# Substitutions in a nanobody against a Bacteroidota four helix bundle protein

A tyrosine on one of the target's helices sits at the center of this site, offering a ring to pack against and a hydroxyl for hydrogen bonds. The target is a four helix bundle protein from Bacteroidota, possibly one domain of it, and the binder is a 120-residue nanobody. All structures and binding effects here are computed predictions, not experimental findings.

Target sequence: MAKIEKFEDLEIWNKSREICIDIETFFETTNLGKRFSMKDQMDRSSGSIMDNIAEGFERNGNREFVNFLSFSKGSCGELKSQLYRALDKNLISQSEFDNLSVKIELVKNKIGAFMKYLNSTEIKGLKFNNKQ

Starting nanobody: EVQLVESGGGVVQPGGSLRLSCAASGFPSQVLASSWVRQAPGKGPEWVSSIDYIRNIIYYADSVKGRFTISRDNSKNTLYLQMNSLRPEDTALYYCAREYIDDDEVKVKSSQGTLVTVSS

In silico complex, binder last:
């Protein structure tokens, strides 16, 4: 069983890092890299997914962590919207869109599940029929 | 495949001690928390204690504070519950539960349970 001692141990951080790597690959290998306004927007959106997870973890409170995770989740939506725009402008292929869109959706959903866990900070609450 | 196997139950006198173990296997990489839950005959489940793995925070129900200690051994992937100063009202089926992320949901896997009887 892996220990969670630092943000690099989090699955959601590692999966968001993969997305950032894929986005950089798009900048290097497709016409998206030549559309500088969209490149800049997408670099910021993808980085925000990854960086907000790390920042939330470092703040040492579940409430703050959830707040930063909500920003990461929002950035997943923003990035996916930008992928639609890139597809519609013929800057990336349908296959490239499909592959990354699946990864973004998975990360978004895992962040949501993680937030749901953190929001049940009272582990002893309703899930175990606590009489209080 | 996800498995939890518990052991260590039995019959003890009031004031006695027992240590429960719960070995885990097959869980995905991101496990969030482990818990002990008990169910007395004819009653609903009662939460006993938990470890949150995200912040490594330990929680206890008020009814067991100071008497029970939760711990884990990561190298053996095993959760423990040390139960001291046992009382007749601690008599229950004790099971462990683990919260984890599977695909896109938080899921809970529970063990079958081990009976602890505190006989007066």
């Amino acid at each position: 069983m892996a220990k969670i001692e630092k943000f690099e141990d989090l699955e959601i951080w590692n999966k968001s890092r993969e997305i950032c790597i894929d986005i950089e690959t798009f900048f290097e290998t497709t016409n998206l890299g030549k559309r500088f306004s969209m490149k800049d927007q997408m670099d910021r959106s993808s980085g925000s997914i990854m960086d907000n997870i790390a920042e939330g973890f470092e703040r040492n409170g579940n409430r703050e962590f959830v707040n930063f995770l909500s920003f990461s989740k929002g950035s997943c939506g923003e990035l996916k919207s930008q992928l639609y725009r890139a597809l519609d402008k013929n800057l990336i292929s349908q296959s490239e869109f499909d592959n990354l869109s699946v990864k973004i959706e998975l990360v978004k959903n895992k962040i949501g599940a993680f937030m749901k866990y953190l929001n049940s900070t009272e582990i002893k609450g309703l899930k175990f029929n606590n009489k209080q | 495949e996800v498995q939890l196997v518990e052991s260590g139950g039995g019959v003890v006198q009031p004031g006695g001690s027992l240590r429960l173990s719960c070995a885990a296997s097959g869980f995905p990489s991101q496990v969030l928390a482990s818990s002990w839950v008990r169910q007395a005959p004819g009653k609903g489940p009662e939460w006993v204690s938990s470890i949150d793995y995200i912040r490594n925070i330990i929680y206890y129900a008020d009814s067991v504070k100071g008497r029970f200690t939760i711990s884990r051994d990561n190298s053996k992937n095993t959760l423990y519950l040390q139960m001291n100063s046992l009382r007749p009202e601690d008599t229950a089926l004790y099971y462990c539960a683990r919260e984890y992320i599977d695909d896109d949901e938080v899921k809970v896997k529970s063990s079958q349970g081990t009976l602890v009887t505190v006989s007066s």

Numbering is sequential along each chain and follows no antibody scheme. At the start, binder Leu32, Ala33, Asp52, Glu99 and Val106 surround that tyrosine, target Tyr117. Substitutions are always in the binder, and each round starts from the best design so far, the baseline.

## Round 1: Arg98→Ser

Arg98, at the base of CDR3, only grazes target Met1. Predicted binding by the Arg98→Ser variant surpasses that of the starting design, and it becomes the baseline.

Ser98 has no lasting target contact, but binder Gln30 now meets target Ile4 and Leu10 and hydrogen bonds to the Asp9 backbone. Removing a long, charged side chain may help indirectly by letting CDR1 settle.

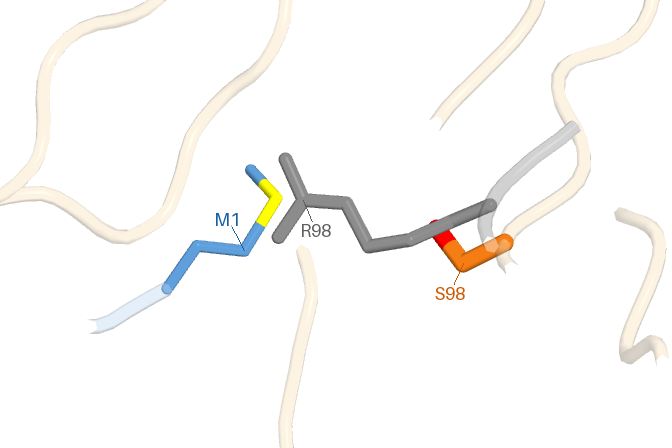
Arg98→Ser near target Met1, with the old side chain gray, the new one orange and the target blue. Here and below, any dashes link polar atoms that lie close in one sampled model; some don't hold up in repeat predictions, and the text doesn't count them.

## Round 2: Ile54→Phe

Ile54, in CDR2, rests against target Phe114. The binder bearing Ile54→Phe is predicted to stick far worse than the baseline.

The ring reaches target Ile4, Phe57, Phe65, Phe114 and Leu118, but binder Gln30 and Arg55 each lose a hydrogen bond, and binder Ser35 leaves target Phe128. Phenylalanine probably suits this hydrophobic pocket chemically but is too bulky for the surrounding interface.

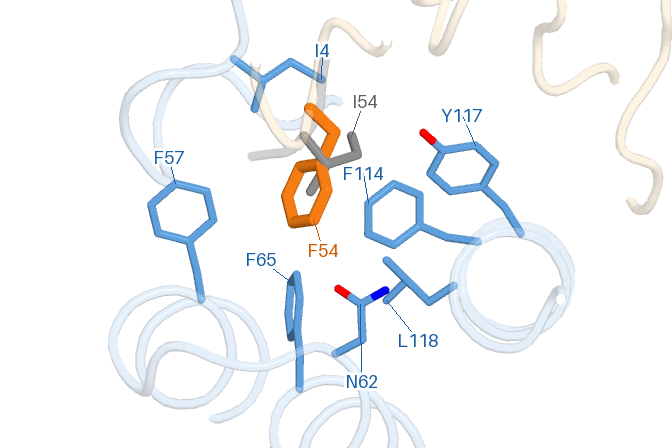
Ile54→Phe among target Ile4, Phe57, Phe65, Phe114 and Leu118.

## Round 3: Leu32→Met/Ser35→Trp/Ile101→Trp

Leu32 lies against target Phe114 and Tyr117, its backbone hydrogen bonding to the latter. Ser35 meets target Phe128, and Ile101 covers target Lys110, Ala113 and Phe114. What follows from changing all three is a large predicted impairment of binding.

The nanobody cannot be placed reliably, so its new contacts are unknown. Two tryptophans may overcrowd a close-fitting surface, though no single substitution can be blamed.

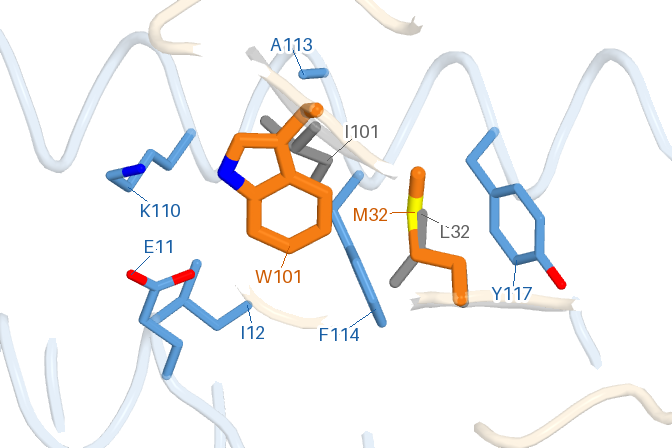
Ile101→Trp and Leu32→Met with target Lys110, Ala113, Phe114 and Tyr117.

## Round 4: Ser29→Gln/Leu32→Gly/Asp103→Thr

Ser29 brushes target Glu11 and Lys110, Leu32 sits on target Phe114 and Tyr117, and Asp103 skims target Asn109, Lys110 and Ala113. Modelled binding by this variant trails the baseline by a wide margin.

Again no dependable pose emerges. Stripping leucine's side chain from the aromatic pair is a plausible cause, but this round does not isolate it.

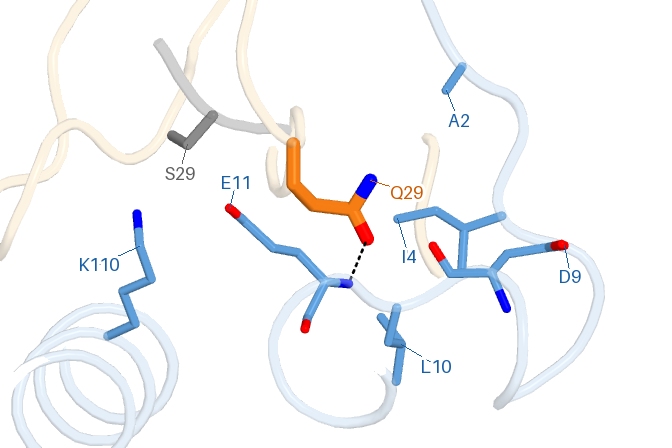
Ser29→Gln near target Asp9, Leu10, Glu11 and Lys110.

## Round 5: Ser29→Asn/Gln30→Val/Asp104→Tyr

Beside the peripheral Ser29, Gln30 contacts target Ile4, Leu10 and Glu11 and hydrogen bonds to the Asp9 and Glu11 backbone. Asp104 touches target Asn109, and its backbone bonds to target Lys116. The binder bearing these substitutions is expected to stick far worse than the baseline.

Asn29 stays marginal and Tyr104 still meets target Asn109. Val30 contacts target Ala2 and Ile4 without any hydrogen bonds, and binder Ile101 loses target Lys110. Glutamine's missing bonds may account for part of the drop.

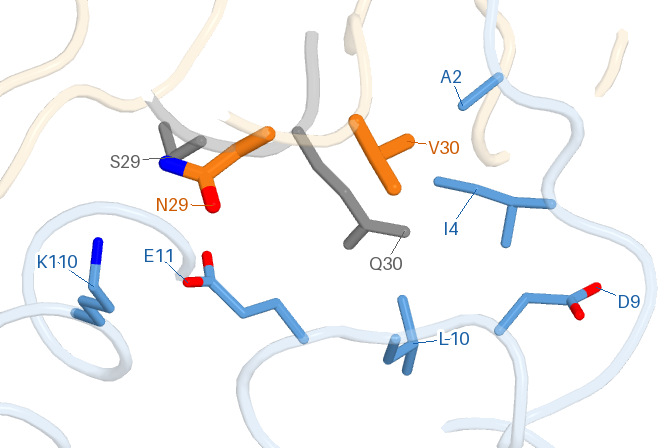
Gln30→Val and Ser29→Asn with target Ala2, Ile4, Asp9, Glu11 and Lys110.

## Round 6: Gln30→His/Glu99→Phe/Ile101→Trp

Gln30 holds the target backbone at Asp9 and Glu11. Glu99 leans on target Tyr117 and forms a salt bridge with Lys127, while Ile101 lies along target Lys110, Ala113 and Phe114. The computed consequence of replacing them is severely impaired binding.

The pose is too uncertain to interpret. Phenylalanine cannot form the salt bridge and tryptophan may crowd the helix, but their effects cannot be separated from histidine's.

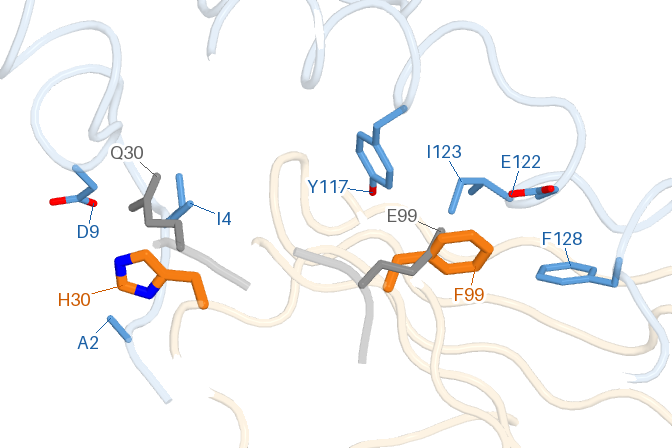
Gln30→His and Glu99→Phe with target Ile4, Asp9, Tyr117 and Phe128.

## Round 7: Asp104→Ser

Asp104, in CDR3, contacts target Asn109 and bonds through its backbone to target Lys116. Predicted binding by the Asp104→Ser variant resembles that of the baseline, which is kept.

Serine retains the Asn109 contact without the Lys116 bond, suggesting that neither this bond nor the negative charge matters much.

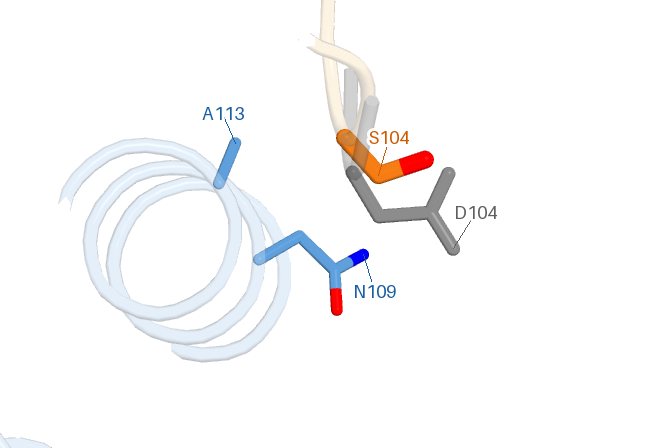
Asp104→Ser beside target Asn109 and Ala113.

## Round 8: Ile54→Val/Asp103→Gly/Asp104→Ala

Ile54 contacts target Phe114, Asp103 skims target Asn109, Lys110 and Ala113, and Asp104 meets target Asn109 and Lys116. The binder bearing the three smaller residues is predicted to stick better than the baseline. All three are carried forward with Ser98.

Val54 touches both target Phe114 and Tyr117, Gly103 remains marginal, and Ala104 keeps only target Asn109. Binder Arg55 gains target Asn60, while binder Gln30 and Val31 lose target Leu10 and Met1, respectively. A snugger CDR2 or a less acidic CDR3 could explain the gain, so the credit stays with the set.

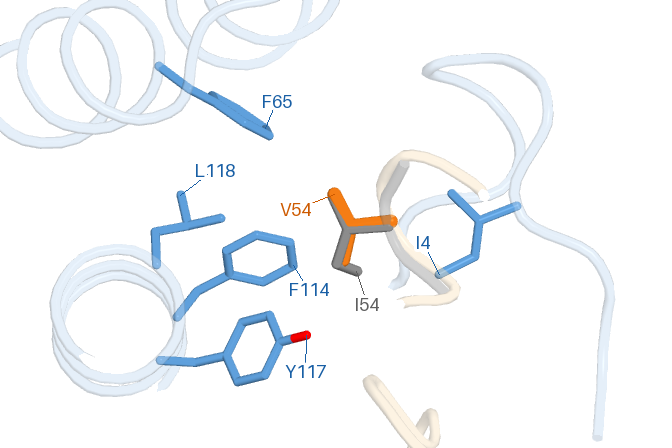
Ile54→Val among target Ile4, Phe65, Phe114, Tyr117 and Leu118.

## Round 9: Ala33→Ser

Ala33 sits against target Tyr117. What follows from changing it to serine is no net effect on predicted binding, and the baseline stands.

Ser33 keeps that contact, and binder Gln30 regains target Leu10. There seems to be room for a hydroxyl here, but little for it to do.

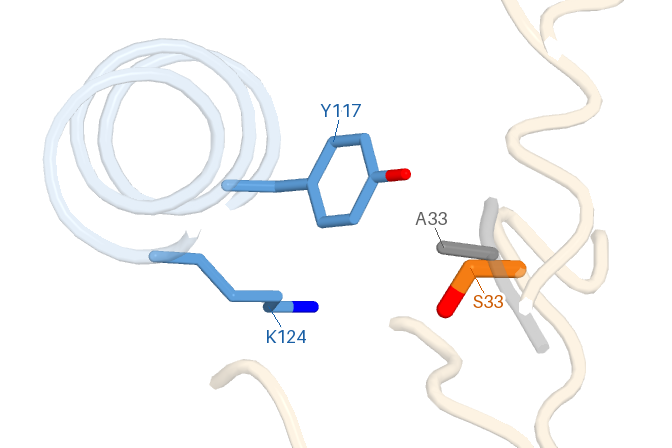
Ala33→Ser with target Tyr117 and Lys124.

## Round 10: Val54→Gly

Val54 rests on target Phe114 and Tyr117. Computed binding by the Val54→Gly variant falls far behind the baseline.

Glycine only grazes target Ile4 and Tyr117. Binder Arg55 and Asn56 lose their hydrogen bonds to the target backbone at Phe57 and Ile4, and new bonds from binder Ser29 to target Glu11 and Lys110 do not compensate. Together with round 2, this suggests that the pocket needs a hydrophobic side chain of moderate size.

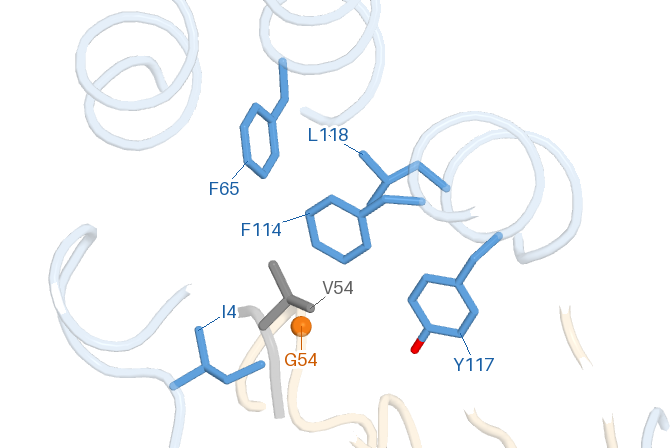
Val54→Gly among target Ile4, Phe65, Phe114, Tyr117 and Leu118.

## Round 11: Ser29→Tyr

Ser29 makes glancing contact with target Glu11 and Lys110. The binder bearing Ser29→Tyr is predicted to stick about as well as the baseline, and the substitution is not kept.

Tyrosine brushes the same residues just as lightly, probably leaving its ring mostly in solvent.

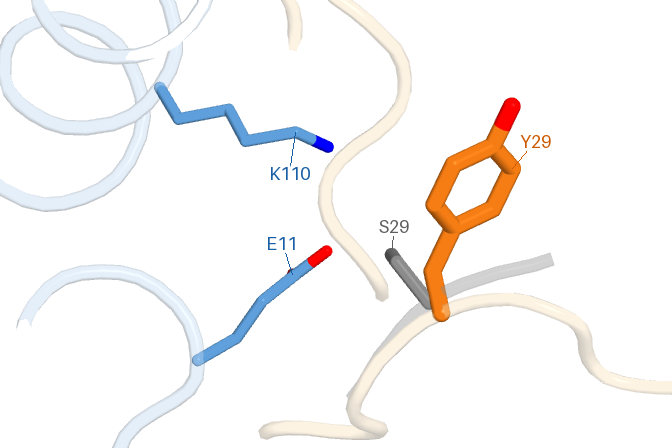
Ser29→Tyr near target Glu11 and Lys110.

## Round 12: Ala33→Ser/Ser34→Leu/Ser98→Arg

Ala33 contacts target Tyr117, Ser34 grazes target Met1, and Ser98 has no stable partner. These substitutions impair modelled binding relative to the baseline.

Ser33 and Leu34 touch what their predecessors did. Arg98 and binder Asn77 now lie against target Met1, and binder Arg55 bonds to the target Gly61 backbone. The added contacts do not explain the loss. Rounds 1 and 9 cast more suspicion on arginine than on Ser33, but Leu34 may contribute.

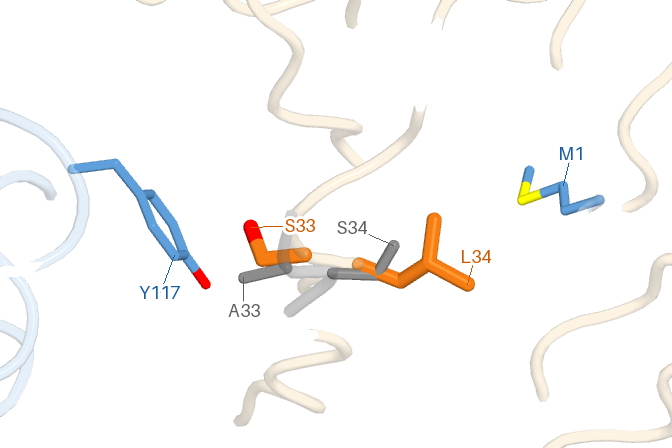
Ala33→Ser and Ser34→Leu with target Met1 and Tyr117.

## Round 13: Gln30→Phe

Gln30 contacts target Ile4 and Glu11 and hydrogen bonds to the Asp9 and Glu11 backbone. Predicted binding by the Gln30→Phe variant trails the baseline badly.

The ring lies against target Glu11 and Phe114 but cannot make those bonds, and binder Arg55 loses its bond to target Phe57. This lone substitution suggests that hydrophobic contact is a poor replacement for an amide paired with the target backbone.

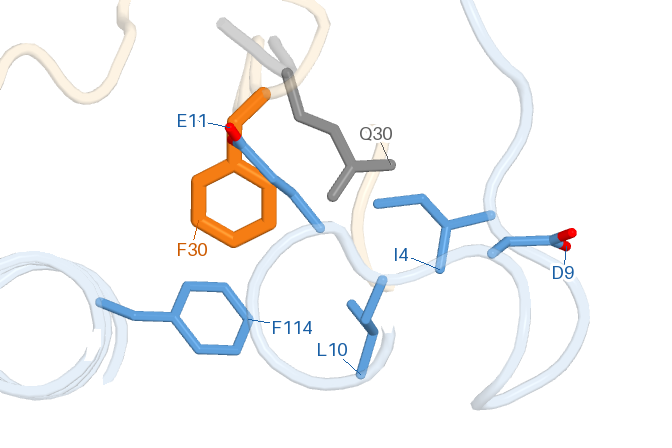
Gln30→Phe with target Ile4, Asp9, Leu10, Glu11 and Phe114.

## Round 14: Gln30→Tyr/Ser34→Gly/Tyr53→Phe

Gln30 bonds to the target backbone at Asp9 and Glu11, while Tyr53 and, more faintly, Ser34 touch target Met1. The binder bearing these substitutions is expected to stick worse than the baseline.

Tyr30 meets target Leu10 and Glu11 without hydrogen bonding, Gly34 is out of steady contact, and Phe53 keeps target Met1. Binder Ser29 gains a bond to target Glu11, and binder Ile101 loses target Lys110. The missing amide is again a likely contributor.

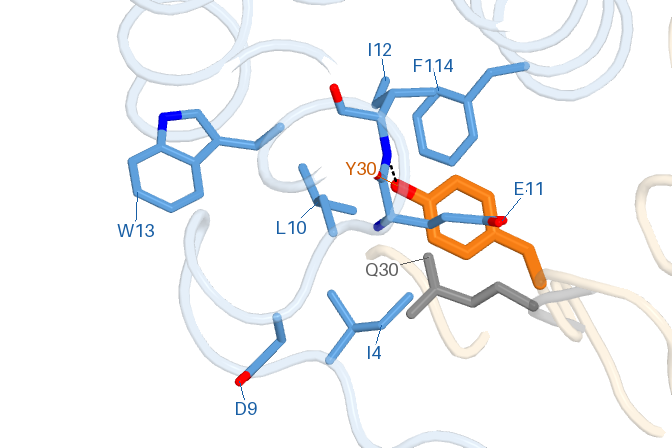
Gln30→Tyr with target Ile4, Asp9, Leu10 and Glu11.

## Round 15: Pro28→Thr

Pro28, early in CDR1, has no persistent target contact. Changing it to threonine has no net effect on computed binding, so proline stays.

Thr28 also remains clear of the target, although binder Gln30 regains target Leu10. The loop apparently does not depend on proline's rigidity.

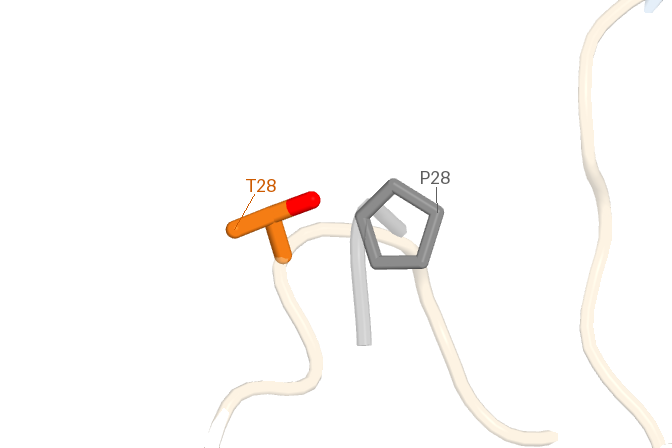
Pro28→Thr, with no target residue near enough to draw.

## Round 16: Asp52→Arg/Tyr53→Ile/Gly103→Asp

Asp52 hydrogen bonds to target Tyr117, Tyr53 rests on target Met1, and Gly103 skims target Asn109, Lys110 and Ala113. Modelled binding by this variant falls far short of the baseline.

The nanobody shifts. Arg52 lies against target Tyr117 and bonds to its backbone, Ile53 moves to target Lys3 and Ile4, and Asp103 has no steady partner. Binder Ser35 and Val37 leave target Phe128, and binder Asn56 loses its bond to target Ile4. A long cation in place of a short acid may drive the shift, though it is not tested alone.

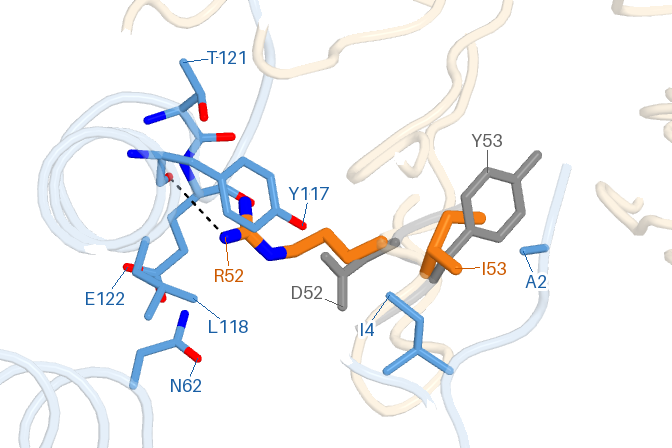
Asp52→Arg and Tyr53→Ile with target Ile4, Asn62, Tyr117 and Leu118.

## Round 17: Ile57→Thr

Ile57, in CDR2, does not consistently reach the target. The binder bearing Ile57→Thr is predicted to stick about as well as the baseline, which is unchanged.

Threonine finds no partner either, which probably explains why the added polarity matters little.

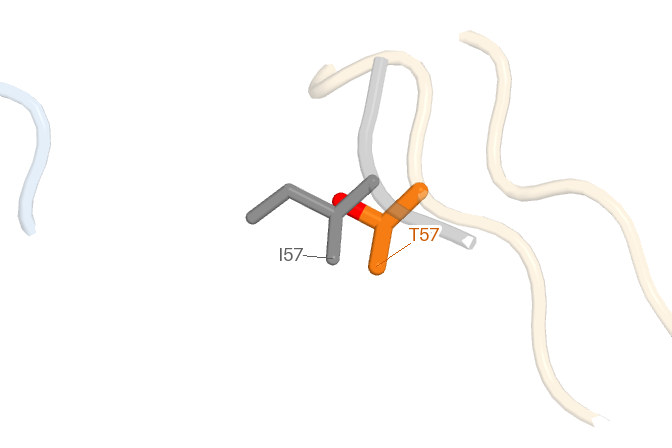
Ile57→Thr, with no target residue close enough to show.

## Round 18: Ser35→Tyr/Asp52→Val/Ala104→Leu

Ser35 contacts target Phe128, Asp52 bonds to target Tyr117, and Ala104 touches target Asn109. What follows from these substitutions is a large predicted impairment against the baseline.

Tyr35 reaches target Gly125 and Phe128, and Leu104 keeps target Asn109, but Val52 only grazes target Tyr117. CDR2 rearranges its contacts with target Ile4, and binder Tyr59 loses target Lys124. The lost aspartate bond and the bulk at position 35 are both plausible causes.

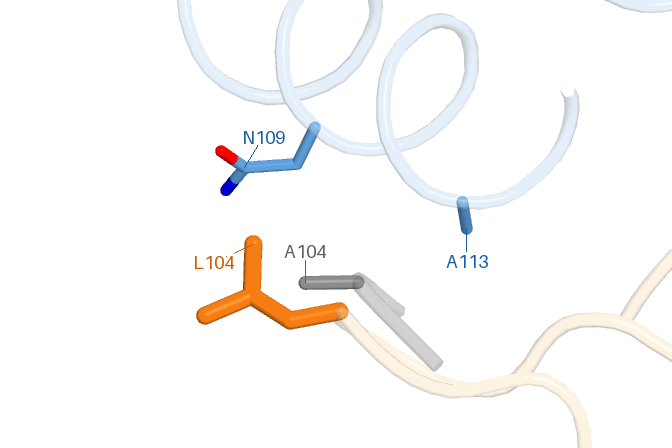
Ala104→Leu beside target Asn109 and Ala113.

## The final design

The best design is the round 8 baseline, carrying Ile54→Val/Arg98→Ser/Asp103→Gly/Asp104→Ala. It is predicted to bind far better than the start, and its interface is modelled with confidence.

Final sequence: EVQLVESGGGVVQPGGSLRLSCAASGFPSQVLASSWVRQAPGKGPEWVSSIDYVRNIIYYADSVKGRFTISRDNSKNTLYLQMNSLRPEDTALYYCASEYIDGAEVKVKSSQGTLVTVSS

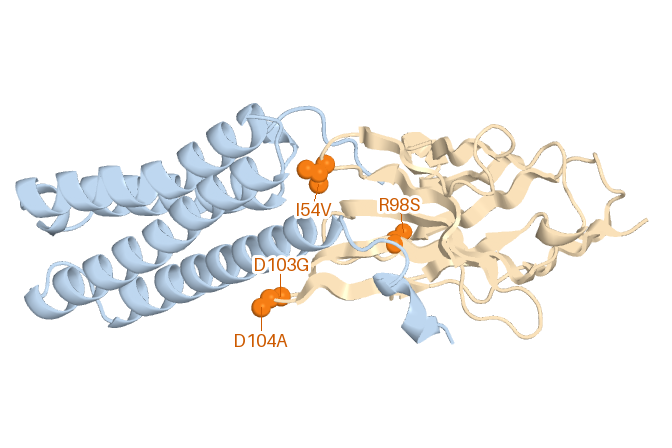
The final complex, with the target pale blue, the binder pale orange and the side chains that differ from the start as orange spheres.

## What this target wants from a binder

The predictions favor compact hydrophobic side chains around target Ala113, Phe114 and Tyr117, supplied by binder Leu32, Ala33, Val54, Ile101 and Val106. Size matters most clearly at position 54, where valine or isoleucine fits and both glycine and phenylalanine fare far worse. Binder Ser35, Val37, Ala97 and Val108 form a second patch around target Phe128.

They also favor keeping the polar anchors. Binder Gln30, bonded to the target backbone, has the strongest support, since every variant replacing it scores worse. Binder Asp52 at target Tyr117 and binder Glu99 at target Lys127 look worth keeping, though they are replaced only in combinations. Small, uncharged residues are favored at binder position 98 and, less certainly, at 103 and 104. Single substitutions at 28, 29, 33 and 57 make little difference.

The predictions argue against arginine at binder position 98 and aromatic rings at 30 and 54, and, from combined substitutions only, against large rings at 35, 99 and 101. On this surface, extra contacts from a bigger side chain are not expected to repay the hydrogen bonds it displaces.